# Side-chain substitutions in a minibinder against a DUF2513 protein

The target is a bacterial DUF2513 domain-containing protein.

Target sequence: MKRDLELIRDLLFAIEASPEVDMVASLREKGYSEEQVGFHSYLLGDAEYARVIDVTTMGHVLPQALAINLTWKGYEFLDSARESNRWKKAKGALSKVGNTSFDVIVALLKEYAKQELGL

Starting binder sequence: SEAELERNARRMIERGLRQMRRQRDEAGLKSPEARREYDEWIEEYYQKKLEQVRREIAELRRENA

Every structure and binding outcome described here came from computation rather than experiment.

## Design 1

Changing methionine 12 to phenylalanine, in the binder's first helix, left predicted affinity about the same. Met12 had packed against the target's Glu34, Val55 and Leu66, with a backbone hydrogen bond to His60. The ring kept all of these and also reached Val24 and Gly38, so the site seemed to accept extra bulk without rewarding it. The starting design remained the parent, the best design so far and the basis for the next substitution.

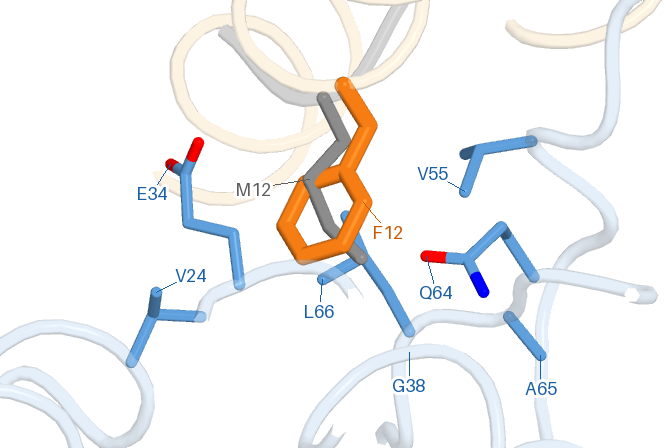
Methionine 12 to phenylalanine, with the old side chain in gray, the new one in orange and target residues, including Val24, Glu34, Val55 and Leu66, in blue. Dashes in these pictures mark polar contacts in a single prediction; the discussion ignores those that don't recur across predictions.

## Design 2

The substitution of arginine 15 to glutamine, also in the first helix, made little difference by the score. Arg15 had formed a salt bridge with the target's Glu34 but lay close to its positively charged Arg28. Neutral glutamine only grazed Glu34 and His60. Losing an attraction and a repulsion together may have evened out, and the parent was kept.

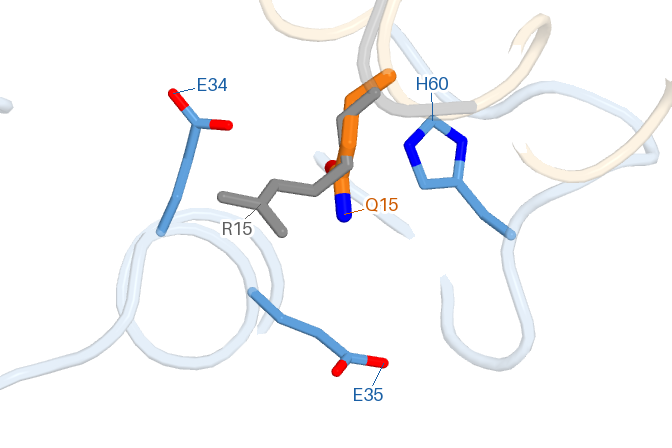
Arginine 15 to glutamine, beside the target's Glu34, Glu35 and His60.

## Design 3

Glycine 16 to phenylalanine was predicted to weaken binding greatly. From the first helix, Gly16 had lightly brushed the target's loop residues Thr57, Gly59 and His60. With phenylalanine, no reliable bound arrangement emerged. Glycine has only a hydrogen for a side chain, and it probably let the helix approach the loop more closely than a ring could allow. The substitution was dropped.

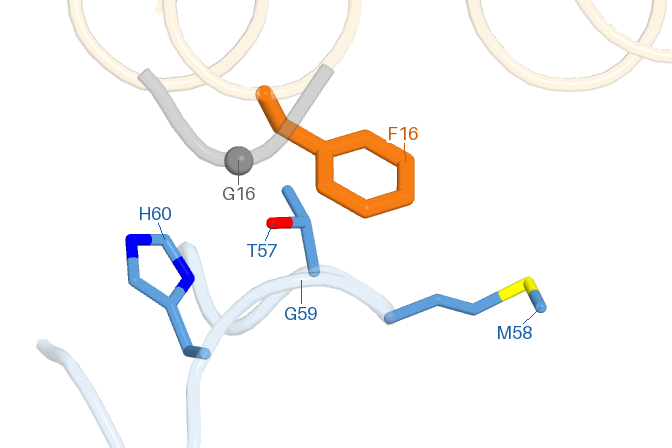
Glycine 16 to phenylalanine, with the target loop from Thr57 to His60.

## Design 4

With tyrosine 45 to alanine, in the second helix, the modelled interaction got weaker. Tyr45 had packed against the target's Thr57 and Met58 and hydrogen-bonded to the Met58 backbone, whereas alanine made no consistent contact. The binder's Lys49 gained a hydrogen bond to the backbone of target Asp54, but this apparently could not replace the lost grip on the loop. Tyr45 stayed.

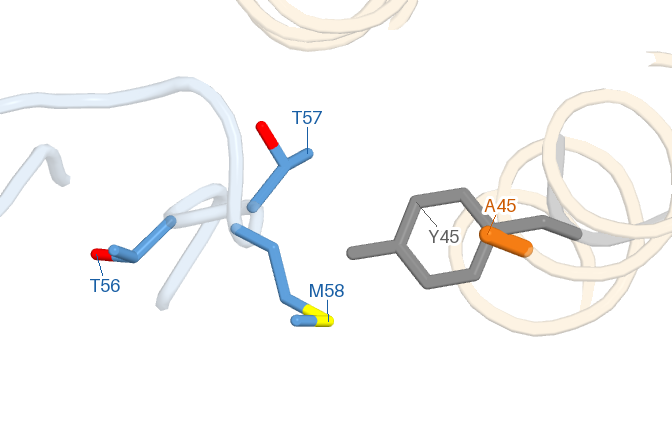
Tyrosine 45 to alanine, near the target's Thr56, Thr57 and Met58.

## Design 5

Glutamine 19 to serine, in the first helix, left the modelled interaction essentially unchanged. Gln19 had rested against the target's Gly59. Serine preserved that contact and added a hydrogen bond to the Gly59 backbone. A new hydrogen bond need not bring a net gain, because both partners give up bonds to water to form it. The parent was retained.

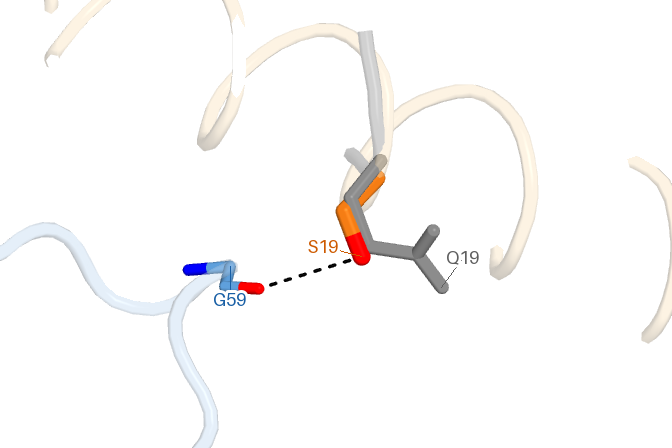
Glutamine 19 to serine, next to the target's Gly59.

## Design 6

Methionine 12 to glutamine gave a design that was far inferior by the score. Glutamine kept the packing on the target's Val55 and the backbone bond to His60, and it hydrogen-bonded to the Glu34 backbone, but it no longer packed on Glu34 or Leu66. The two side chains are similar in length, so the likely cost was placing a polar amide in a site that suited nonpolar methionine and phenylalanine. Met12 was kept.

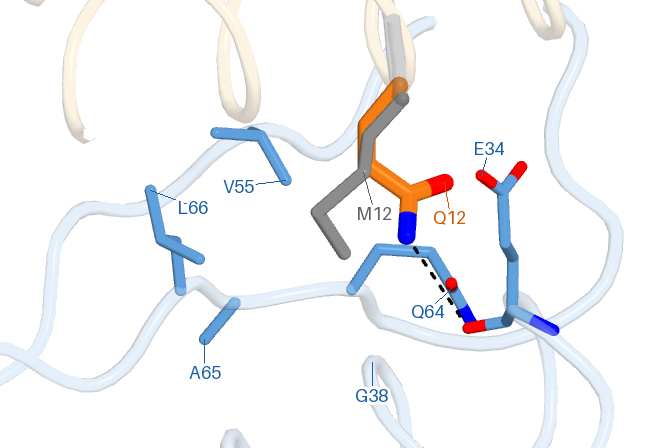
Methionine 12 to glutamine, among the target's Glu34, Gly38, Val55 and Leu66.

## Design 7

For methionine 12 to tyrosine, predicted affinity held roughly steady. Tyrosine packed on the target's Val24 and Val55 and retained the backbone bond to His60. Like glutamine, it gave up packing on Glu34 and Leu66, so those losses alone were unlikely to explain the glutamine result. Taken together, the variants suggested that position 12 needed a large, mostly nonpolar side chain, with some freedom of shape. The parent did not change.

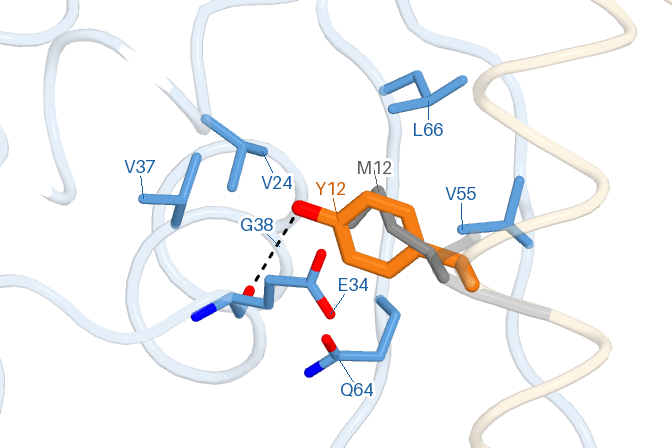
Methionine 12 to tyrosine, with the target's Val24, Glu34, Val55 and Leu66.

## Design 8

The design carrying isoleucine 13 to histidine was expected to be a much weaker binder. Ile13, in the first helix, had packed against Val55 and Thr57 of the target loop. The histidine variant could not be placed on the target with confidence, so its contacts were unknown. A flat, polar ring was plausibly a poor replacement for a branched hydrocarbon against those residues' methyl groups. It was not carried forward.

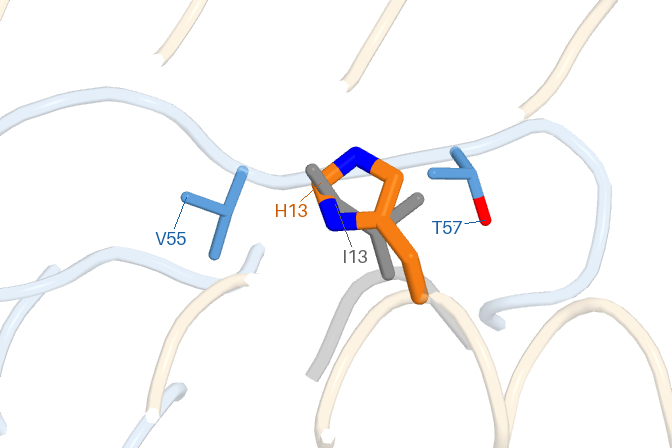
Isoleucine 13 to histidine, facing the target's Val55 and Thr57.

## Design 9

Predicted affinity decreased sharply with glycine 16 to leucine. The glycine's light contact with the target's Thr57, Gly59 and His60 again gave way to an uncertain bound arrangement. Since an aliphatic and an aromatic side chain had fared alike, lack of room was the simplest explanation. Gly16 remained.

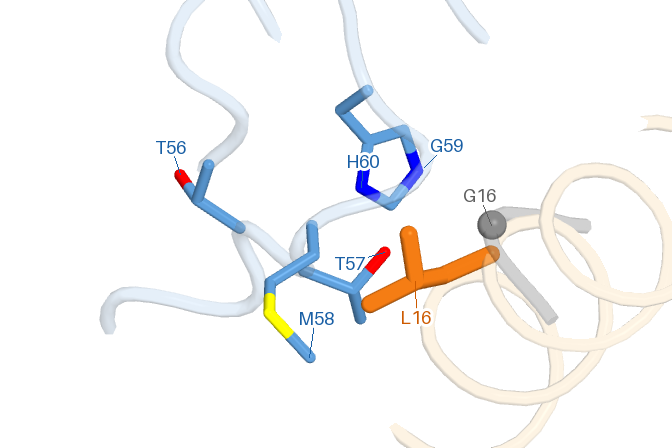
Glycine 16 to leucine, overlaid on the parent's pose beside target residues Thr56 to His60.

## Design 10

Asparagine 8 to glutamate, in the first helix, was about level with the parent by the score. Asn8 had hydrogen-bonded to the target's Asp22 and packed on Leu66. Glutamate lost the hydrogen bond, as might be expected between two acidic groups, but packed on both Val24 and Leu66. The bond to Asp22 thus appeared dispensable, though the exchange offered no advantage and was not adopted.

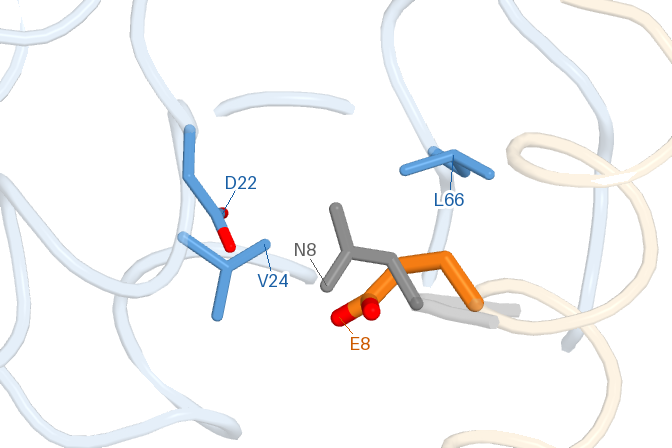
Asparagine 8 to glutamate, near the target's Asp22, Val24 and Leu66.

## Design 11

Glutamate 56 to glutamine, in the second helix, was predicted to strengthen binding. Glu56 had packed on Ile53 in a target strand. Glutamine kept that contact, added packing on Asp54 and hydrogen-bonded to its backbone. Elsewhere, the binder's Arg61 gained a salt bridge with target Glu20, while its Met12 stopped packing on target Glu34.

Glu56 had made a bond to the Asp54 backbone in designs 1, 7 and 10 with no overall gain, so removing a negative charge near the acidic Asp54 may have mattered more than the bond itself. This design became the parent.

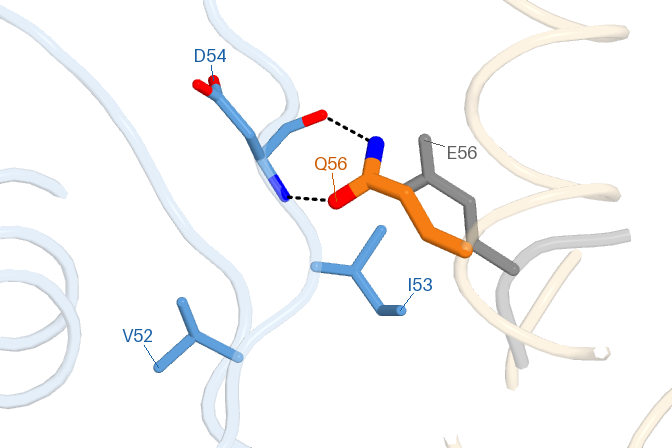
Glutamate 56 to glutamine, alongside the target's Val52, Ile53 and Asp54.

## Design 12

Methionine 20 to glutamine, in the first helix, was inferior to the new parent by the score. Met20 had packed on the target's Met58 and Gly59, while glutamine reached only Met58. The binder also lost a salt bridge from Arg11 to target Glu34 and the packing of Gln56 on target Asp54. A flexible, nonpolar side chain probably covered this part of the loop better than an amide did, and Met20 stayed.

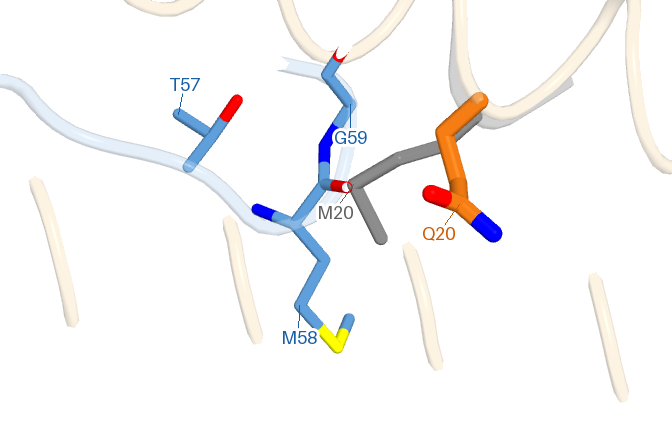
Methionine 20 to glutamine, with the target's Thr57, Met58 and Gly59.

## Design 13

Leucine 60 to isoleucine, late in the second helix, increased predicted affinity. In the parent, Leu60 had packed on the target's Arg51 and Ile53. Isoleucine kept Arg51 and exchanged Ile53 for Ile68. These side chains are isomers, so the gain may have come from shape, with a branch nearer the backbone fitting the target's strands better. The design, now carrying Gln56 and Ile60, became the parent.

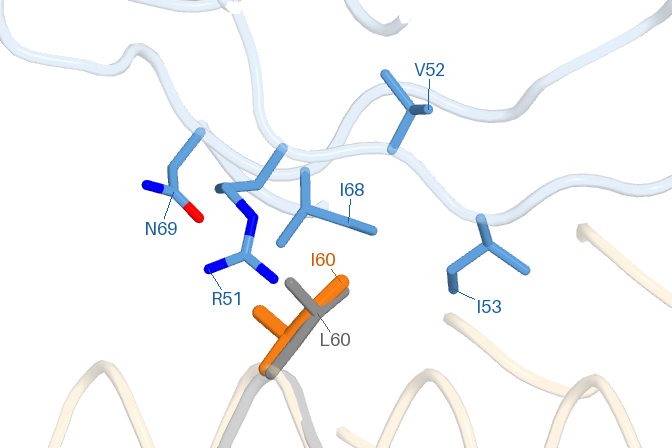
Leucine 60 to isoleucine, against the target's Arg51, Ile53 and Ile68.

## Design 14

Tyrosine 45 to alanine, made this time in the updated parent, was again predicted to weaken binding. Packing on the target's Thr57 and Met58 disappeared, along with the hydrogen bond to the Met58 backbone. The binder's Lys49 and Ile60 picked up contacts with target Val55 and Ile53, respectively, but the tyrosine's contribution still seemed hard to replace. The parent was kept.

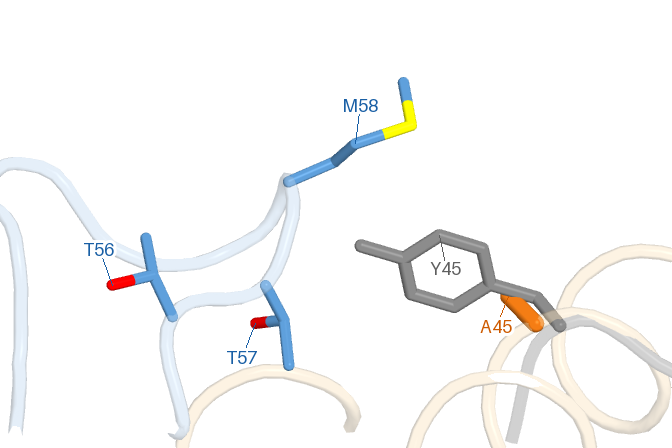
Tyrosine 45 to alanine, beside target residues Thr56 to Met58.

## Design 15

The modelled interaction got stronger with leucine 5 to tryptophan, near the start of the first helix. Leu5 had packed on the target's Glu20 and Ile68, whereas tryptophan packed only on Ile68. The binder's Glu63 gained contact with target Arg51, but salt bridges from binder Arg11 and Arg61 to target Asp22 and Glu20, respectively, were lost. These contacts did not readily explain the gain, although the broad indole ring may have covered Ile68 more fully. Trp5 joined Gln56 and Ile60 in the parent.

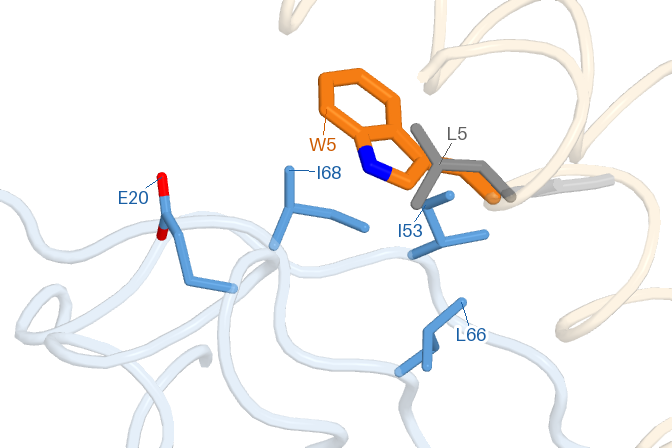
Leucine 5 to tryptophan, with the target's Glu20, Ile53, Leu66 and Ile68.

## Design 16

Leucine 17 to tyrosine, in the first helix, yielded what was expected to be a weaker binder. Leu17 had only skimmed the target's Thr57, and tyrosine packed against it. The binder's Lys49 also gained contacts with target Asp54 and Val55, including a salt bridge to the former, while its Glu63 lost packing on target Arg51. The mostly added contacts left the decline unexplained, though the larger ring may have disturbed the binder's own packing. Leu17 was retained.

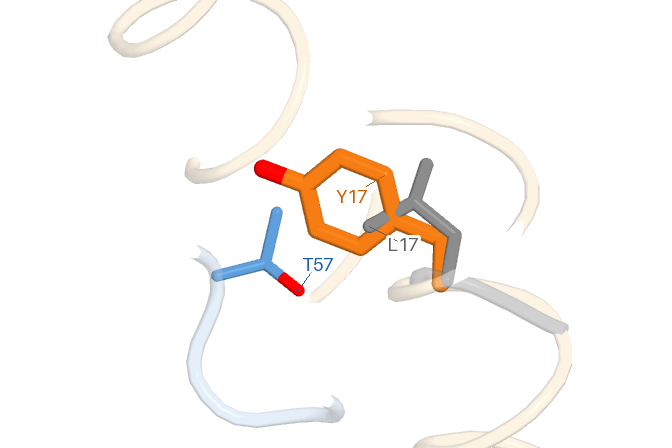
Leucine 17 to tyrosine, next to the target's Thr57.

## Design 17

Tryptophan 5 to tyrosine caused a large decrease in predicted affinity. Trp5 had packed on the target's Ile68, but the tyrosine variant had no dependable placement on the target. Smaller size alone could not account for this, since leucine had been tolerated. Tyrosine's shape or hydroxyl may have suited this nonpolar spot poorly, but there were no contacts to test that idea against. Trp5 stayed.

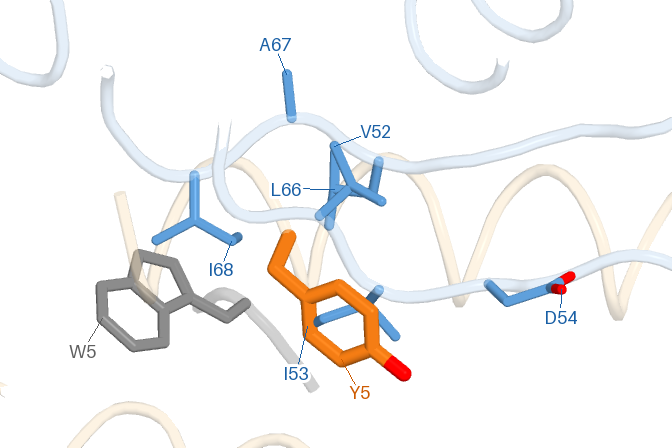
Tryptophan 5 to tyrosine, overlaid on the parent's pose near the target's Ile53, Leu66 and Ile68.

## Design 18

Tyrosine 45 to glutamine was predicted to weaken binding substantially. Glutamine made only glancing contact with the target's Met58, losing the tyrosine's packing on the loop and its hydrogen bond to that backbone. New contacts from the binder's Lys49 to target Asp54 and Val55 did not compensate. As with alanine, the missing ring and hydroxyl were the likely cause, although the contacts did not show why glutamine cost more. The parent was kept.

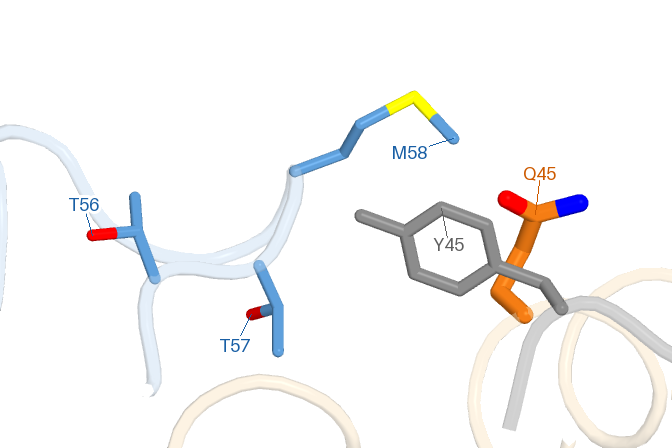
Tyrosine 45 to glutamine, near the target's Thr56, Thr57 and Met58.

## The resulting binder

Design 15 was the best overall, combining glutamate 56 to glutamine, leucine 60 to isoleucine and leucine 5 to tryptophan. It was far superior to the starting design by the score, and its interface was predicted with confidence.

Final binder sequence: SEAEWERNARRMIERGLRQMRRQRDEAGLKSPEARREYDEWIEEYYQKKLEQVRRQIAEIRRENA

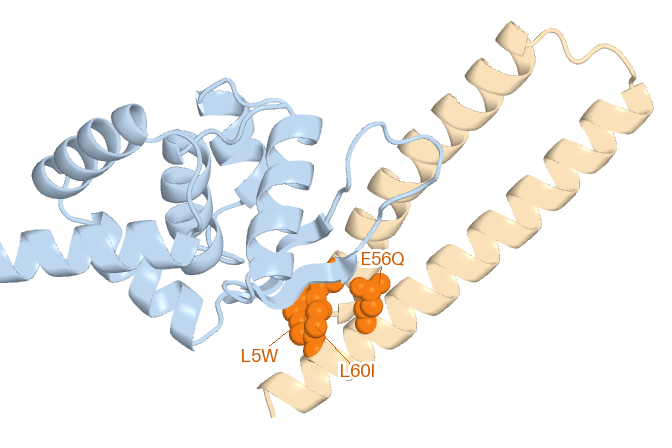
The whole final complex, with the target in pale blue, the binder in pale orange and the side chains that differ from the start as orange spheres.

## What the predictions favored against this target

At the target loop from Val55 to His60, the predictions favored close, largely nonpolar packing. This meant a large side chain at binder position 12 (methionine, phenylalanine or tyrosine), isoleucine at 13, glycine at 16 and methionine at 20. Tyrosine at 45 supplied both packing and a hydrogen bond to the target backbone. The binder's Trp41 also packed on this loop but was never varied.

Along the target's strands, the predictions favored neutral glutamine at binder position 56 beside Asp54, and tryptophan at 5 and isoleucine at 60 against Ile68. The binder's Val53 and Ile57, both untested, packed on target Ile53. Binder positions 8, 15 and 19 each tolerated the one polar alternative tried.

The predictions argued against bulk at position 16, glutamine at 12 or 20, histidine at 13, tyrosine at 5 or 17, and alanine or glutamine at 45. Added contacts did not reliably raise predicted affinity, and side chains whose size, shape and polarity matched the neighboring target surface appeared to matter more.